The surface this binder covers on prefoldin subunit 5 consists of two helical stretches and, beside them, a pair of strands joined by a short loop. It mixes nonpolar side chains with polar and charged ones.

The target sequence is: MSSSSTADNNAINIDTMSLDQLNHVQQQQQSRLEQLTAQYHQLRAVSARLSTAKSAIGNTNTGIFKGGNSEGREIMIPLTESLYAPGKIVDPNKILVELGAGFFVEKSAKDAVKVLERKGKVVDANSENVLAAAEASSRNVEAIRGAMQGKMLEIQARQQGMAYKQQQEGGQ

The starting design, an 80-residue minibinder, is: SKKEVIERIRREFEPRAGEVSPNTNQAFELLLKLLRENIGKLTEEEIDQKFEEFFIEVELNQELGDDDGWEETVESIIAN

Predicted complex (target, then binder):
Amino acid sequence: MSSSSTADNNAINIDTMSLDQLNHVQQQQQSRLEQLTAQYHQLRAVSARLSTAKSAIGNTNTGIFKGGNSEGREIMIPLTESLYAPGKIVDPNKILVELGAGFFVEKSAKDAVKVLERKGKVVDANSENVLAAAEASSRNVEAIRGAMQGKMLEIQARQQGMAYKQQQEGGQ
Amino acid sequence: SKKEVIERIRREFEPRAGEVSPNTNQAFELLLKLLRENIGKLTEEEIDQKFEEFFIEVELNQELGDDDGWEETVESIIAN
């Protein structure tokens, strides 16, 4: 079986398409590329927030545990952007971590880091898939653009031949 | 018990059923089915972790507008 004829029954048949069909498919692929690019940026932002959250937990040198046990450490709690109240960390090993879809779970610091790492792996894997799809869509856009240019040149050549022939028949 | 953990997972998802797509609801039912089928092979902690992974996937699918591939996603969660 040839790879071009049986590899993908949903493959775009660029060579058989009219200029109007090519333009429609190009618009679809360009829209898909834009959507995938936006999704990629969203996932990168999520990944950065997860990395920041892991740093906030940190260890004895950084984060909530800087300087060892942070139980009783005074902090300022923002009530609004202009108003702060003093507070204390009651138990630094009772951390609420957002799983997703509005769900939070209480975890120790160690287990919270594990949750953030698992979430990071899921986000990064999705980011890689989105990037691969965006690259494929970009290649399709370029291939369609090339096919459209070739078809435009063919049409121009035919029109120029017809115009020349008409000139020969009608004048001197 | 493991059965109590699975029932807790069901109760925690129930308020979300109206906020997710039909495909996501079907995926959750598949997750429950596979957890019950593999209950002898899983610890309570592993059951919780697979539920946590499912919720992570739900959020990502909502953020990305992606509603395909749920069967493969759930099977991967159970297998890993």

The binder meets the target with its first and third helices. All structures and binding effects here come from computation, not experiment. Each mutant is made from, and compared with, the best design so far, called the parent.

Q: Binder F51 rests on target F103, and binder E57 grazes target V122 and N126. How do F51->I and E57->Q change predicted binding?

A: They boost it, and this mutant becomes the parent. I51 has no lasting contact with the target, while Q57 grazes the same two residues. The contacts do not explain the gain, and neither mutation can be credited alone.

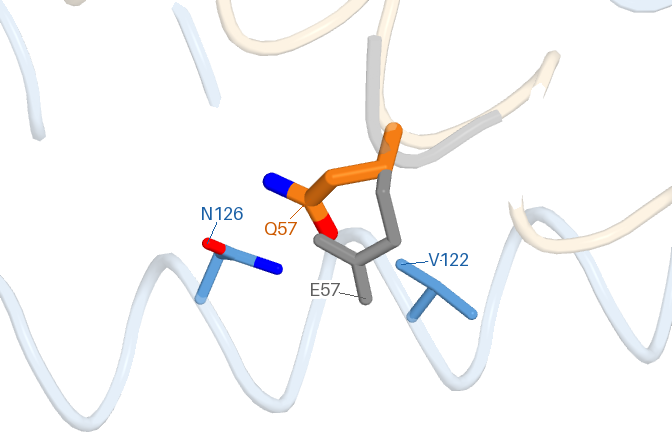
Binder E57->Q is shown near target V122 and N126, with the old side chain gray, the new one orange and the target residues blue. Each close-up shows one of several predicted models, with close polar atoms joined by dashes; the text counts only contacts that most of the models share.

Q: Binder F55 lies against target L99 and F103. Is the predicted effect of F55->A on affinity positive, negative, or null?

A: Negative, so the parent stays. A55 still touches both residues, but binder L64 loses its backbone hydrogen bond to target Q39. A lone methyl group probably covers this nonpolar patch less fully than a ring.

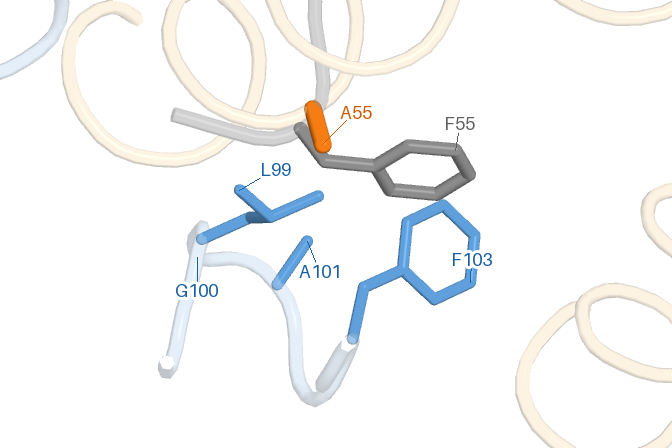
Binder F55->A is shown with target L99, G100, A101 and F103.

Q: Binder L64 contacts target Q39 and L43, and its backbone hydrogen-bonds to Q39. Say what L64->F does to the modelled interaction.

A: Nothing notable; the interaction holds, and the parent is kept. F64 loses the hydrogen bond but reaches target Q42 as well as Q39 and L43. The wider contact may offset the lost bond.

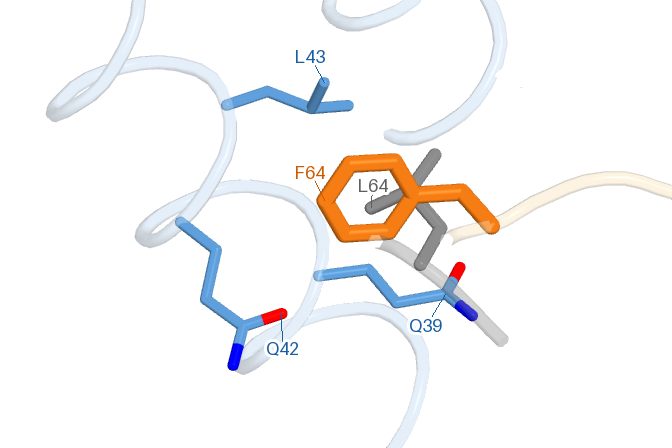
Binder L64->F is shown with target Q39, Q42 and L43.

Q: Binder E52 touches target L99 and forms salt bridges with K107 and R118. Binder E59 touches target G100, pairs with K119 and lies near the like-charged E98. Explain briefly how E52->G with E59->I changes predicted binding.

A: The pair erodes it severely and is dropped. The binder cannot be placed reliably, so its new contacts are unknown. Removing both carboxylates likely leaves the target's positive residues without partners, and glycine may also destabilize the third helix.

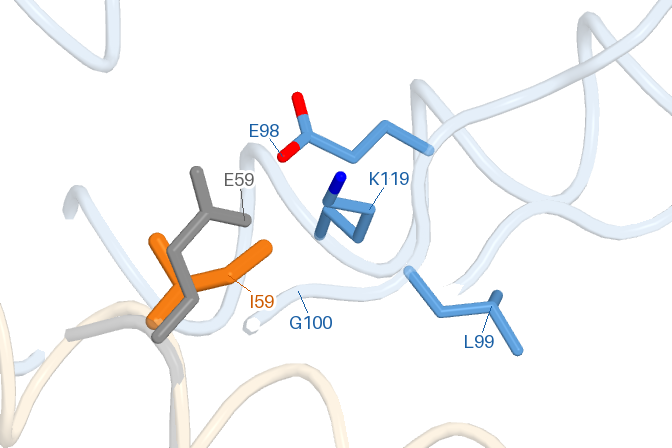
Binder E59->I is shown with target E98, L99, G100 and K119.

Q: The same two glutamates bridge to target K107, R118 and K119. Is the predicted effect of E52->L with E59->S on affinity positive, negative, or null?

A: Negative, and the parent stands. L52 leans on target R118, while S59 only brushes target L99, G100 and K119. Binder L64 gains contact with target Q42 but loses its hydrogen bond to Q39. The missing salt bridges are a likely cause, since neither new side chain is charged.

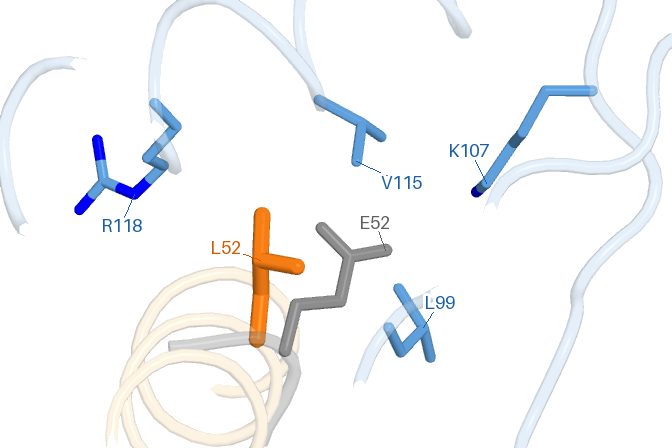
Binder E52->L is shown with target L99, K107, V115 and R118.

Q: Binder G18 makes no persistent target contact, and binder E59 sits by target E98, G100 and K119. Say what G18->D with E59->Y does to the modelled interaction.

A: It stays about the same, and the parent is retained. D18 also stays off the target, while Y59 lies against target V46 and K119. New packing and relief from repulsion by E98 may balance the lost salt bridge.

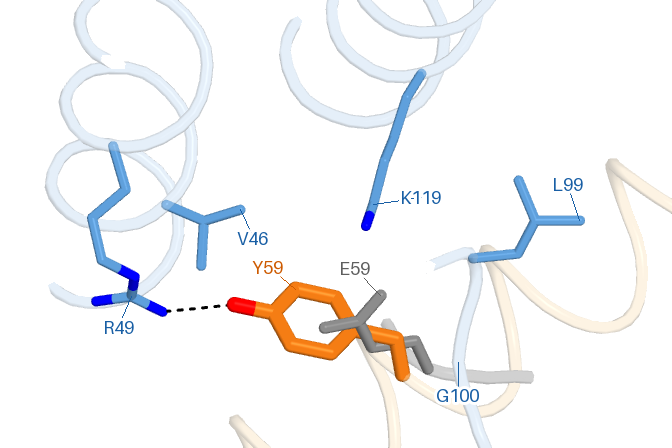
Binder E59->Y is shown with target V46, R49, L99, G100 and K119.

Q: Binder D48 has no regular partner on the target, whereas binder E52 engages target L99, K107 and R118. How do D48->Y and E52->N change predicted binding?

A: They erode it sharply and are discarded. No dependable binding arrangement emerges. Asparagine is shorter than glutamate and neutral, so lost charge pairing is a plausible cause, though the tyrosine may contribute.

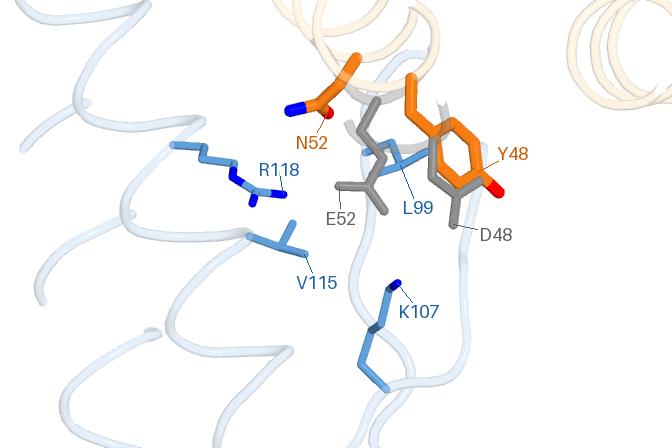
Binder E52->N and D48->Y are shown with target L99, K107, V115 and R118.

Q: Binder E63 forms a salt bridge with target R49. Is the predicted effect of E63->L on affinity positive, negative, or null?

A: Strongly positive, and this mutant becomes the parent. L63 lightly touches target Q39, Q42, L43 and V46. Binder D48 gains a salt bridge to target K107, and binder L64 loses contact with target L43. Such light contacts hardly explain the size of the gain. Leucine may avoid the cost of holding a charge beside nonpolar L43 and V46, a cost that one salt bridge need not repay.

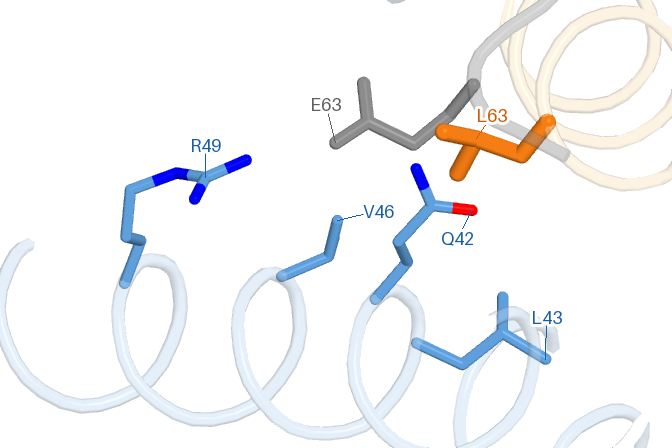
Binder E63->L is shown with target Q42, L43, V46 and R49.

Q: Binder Q49 rests on target R118, and binder L63 skims target Q39, Q42, L43 and V46. Say what Q49->W with L63->E does to the modelled interaction.

A: The pair loosens it greatly and is not kept. W49 still rests on R118, E63 skims only Q39 and Q42, and binder L64 regains target L43. Reversing the favorable E63->L mutation probably explains much of the loss; tryptophan's share is unknown.

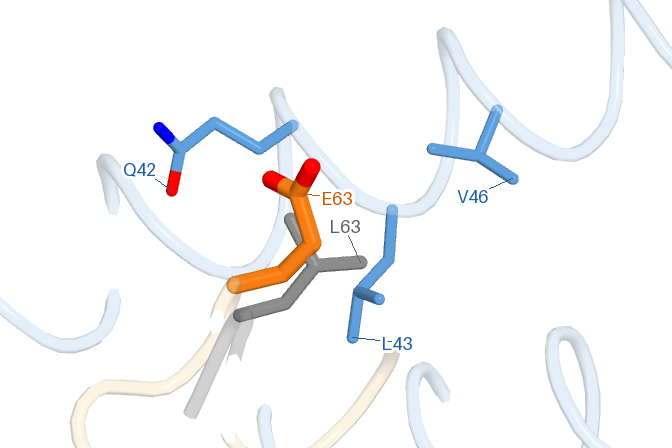
Binder L63->E is shown with target Q42, L43 and V46.

Q: Binder F13 and F55 both contact target F103, and F55 also meets target L99. Is the predicted effect of F13->Q with F55->M on affinity positive, negative, or null?

A: Negative, so the parent remains. Q13 scarcely reaches F103, while M55 keeps both partners, and binder E59 is no longer close to target E98. Thinner nonpolar cover over F103 may be responsible, through either mutation or both.

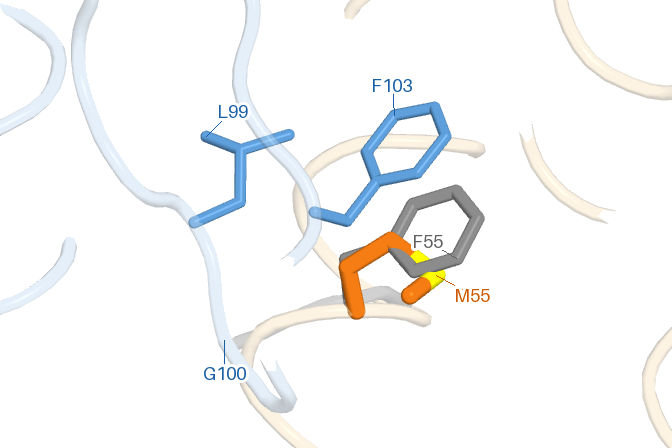
Binder F55->M is shown with target L99, G100 and F103.

Q: Binder F55 sits on target L99 and F103, and binder I56 on target K119 and V122. Say what F55->L with I56->F does to the modelled interaction.

A: The pair tightens it, giving a new parent. Both positions keep their partners, with L55 adding target G100 and F56 adding target V123. Binder E53 now meets target V122, binder Q57 hydrogen-bonds to target N126, and binder E59 to the backbone of target A101. The salt bridges from binder D48 and E52 to target K107, and from E59 to target K119, disappear. Closer packing and the new hydrogen bonds seem to outweigh them, though the two mutations' contributions cannot be separated.

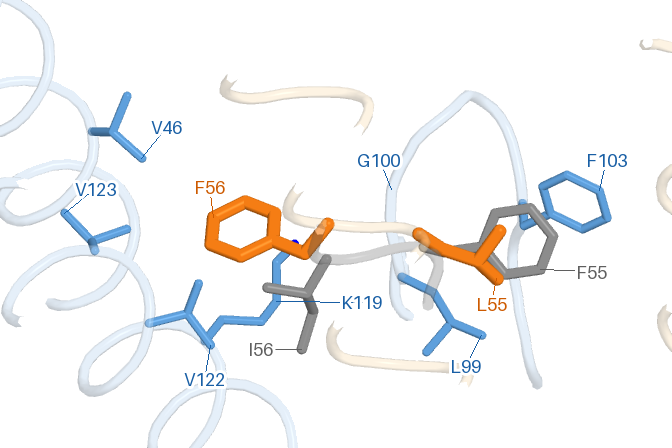
Binder I56->F and F55->L are shown with target V46, L99, G100, F103, K119, V122 and V123.

Q: Binder Q49 contacts target R118. Binder E59 touches target G100, bonds to the A101 backbone and lies near E98. How do Q49->A and E59->K affect the modelled interaction?

A: They loosen it and are set aside. A49 hardly reaches R118. K59 lies against E98 and forms a salt bridge with it, and binder F56 gains a backbone-to-backbone hydrogen bond with target L99. These gains apparently fail to repay what is lost at R118, G100 and A101.

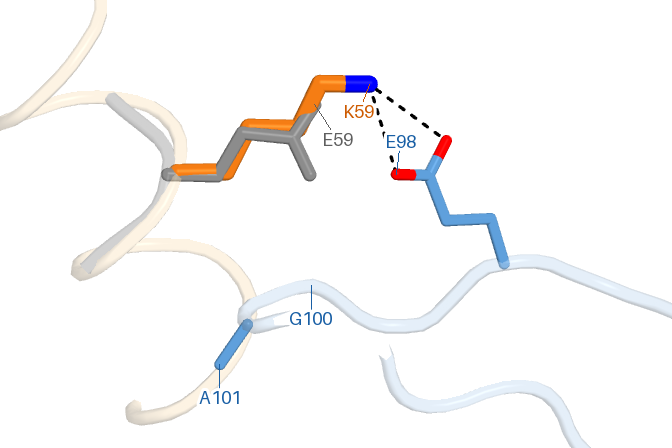
Binder E59->K is shown with target E98, G100 and A101.

Q: Binder R16 contacts target G102 and F103 and hydrogen-bonds to the G102 backbone. Binder L64 contacts target Q39, Q42 and L43, with a backbone hydrogen bond to Q39. Explain briefly how R16->L with L64->N changes predicted binding.

A: The pair erodes it, and the parent stays. L16 retains only F103 and N64 only Q39, both hydrogen bonds vanish, and binder F13 comes off target F103. Lost contact at either site could account for the decline.

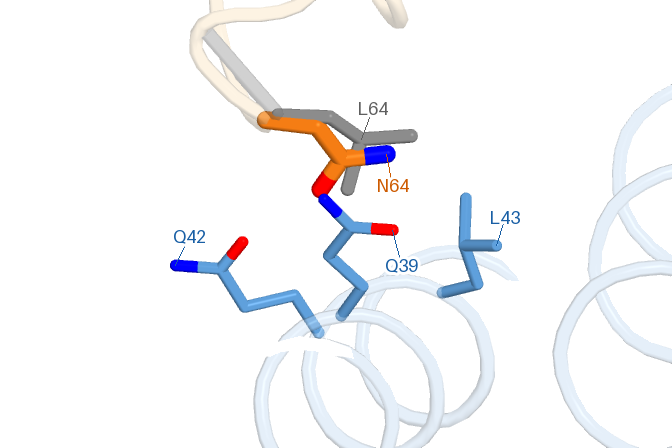
Binder L64->N is shown with target Q39, Q42 and L43.

Q: Binder E52 now touches target L99 and V115 and pairs with R118, while binder L64 lies on target Q39, Q42 and L43. Is the predicted effect of E52->D with L64->Y on affinity positive, negative, or null?

A: Strongly negative, and neither mutation is kept. The complex is too uncertain to assign contacts. Because an earlier parent tolerates a ring at binder position 64, suspicion falls on aspartate, which keeps the charge but has less reach. An effect of tyrosine cannot be excluded.

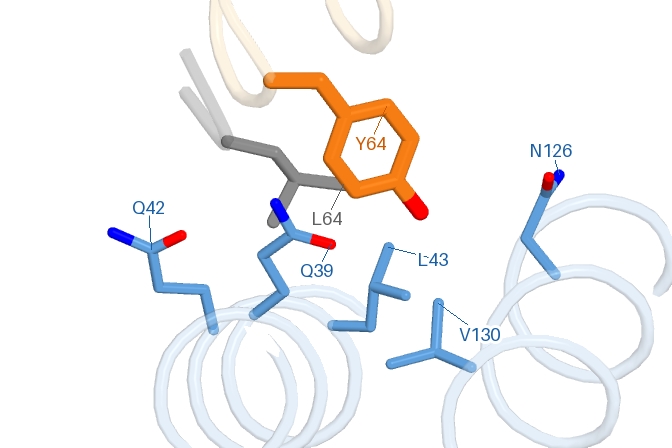
Binder L64->Y is shown with target Q39, Q42, L43, N126 and V130.

Q: Binder F13 meets target F103, and binder E52 meets target L99, V115 and R118. Say what F13->L with E52->K does to the modelled interaction.

A: The pair loosens it drastically, so the parent stands. The binder finds no trustworthy placement. Lysine would put a positive charge beside R118, probably turning attraction into repulsion, and losing the F13 ring may add to the damage.

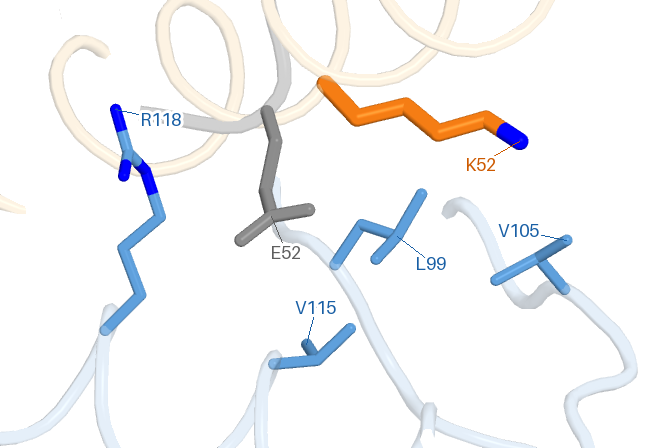
Binder E52->K is shown with target L99, V105, V115 and R118.

Q: Binder V58 rests on target A101, and binder L63 grazes target Q42 and V46. How do V58->T and L63->K change predicted binding?

A: They erode it and are not carried forward. T58 keeps the A101 contact, while K63 sits near the positive target R49. Repulsion there is a likely cause, although the more polar threonine may also matter.

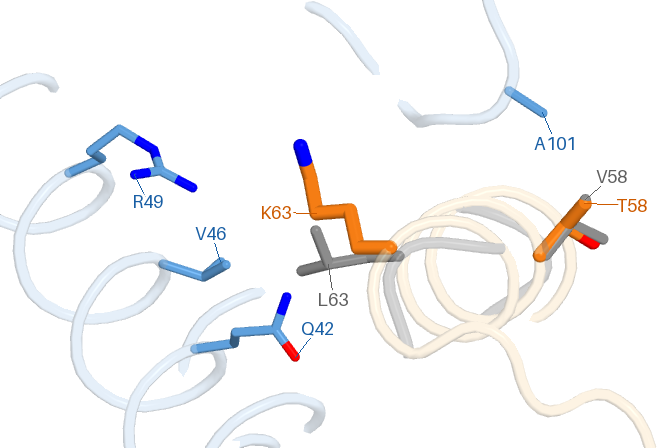
Binder L63->K and V58->T are shown with target Q42, V46, R49 and A101.

Q: Binder Q57 hydrogen-bonds to target N126. Binder L64 touches target Q39, Q42 and L43 and bonds to Q39 through its backbone. Is the predicted effect of Q57->D with L64->A on affinity positive, negative, or null?

A: Strongly negative, leaving the parent in place. D57 merely brushes target V122, and A64 target Q35 and Q39. Binder E52 regains target K107, but binder E53 loses target V122, E59 its bond to target A101, and binder L60 its contact with target V123. Shortening both side chains seems to unsettle much of the third helix's fit.

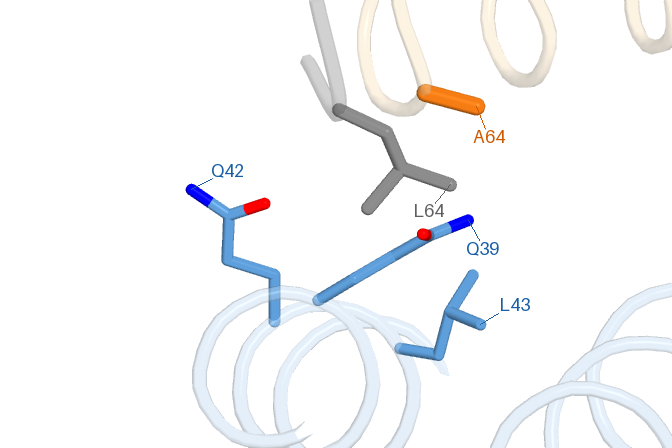
Binder L64->A is shown with target Q39, Q42 and L43.

The best design overall carries F51->I, F55->L, I56->F, E57->Q and E63->L. It is predicted to bind far better than the start, and its interface is modelled with confidence.

Its sequence is: SKKEVIERIRREFEPRAGEVSPNTNQAFELLLKLLRENIGKLTEEEIDQKIEEFLFQVELNQLLGDDDGWEETVESIIAN

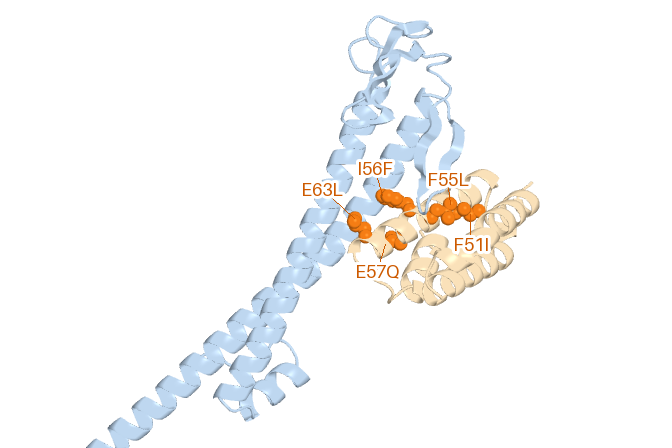
The final complex is shown with the target pale blue, the binder pale orange and the side chains that differ from the start as orange spheres.

Against this target, the predictions favor a largely nonpolar face on the binder's third helix, anchored by glutamate at position 52, which reaches target R118 while lying on L99 and V115. Every mutant replacing that glutamate fares worse, though each carries a second mutation. The favored packing pairs binder L55, on target L99, G100 and F103, with binder F56, on target K119, V122 and V123. Leucine is preferred at binder position 63, and a large nonpolar residue at 64, near target Q39, Q42 and L43.

The predictions also favor keeping binder F13 and R16 over target F103, along with the hydrogen bonds from binder R16, Q57 and E59 to target G102, N126 and A101 respectively, although this evidence comes from paired mutations. They argue against shortening, neutralizing or reversing the charge of the side chain at binder position 52, placing either charge at 63, and using small side chains at 55 or 64. An extra salt bridge is not in itself a reason to give up packing or a hydrogen bond.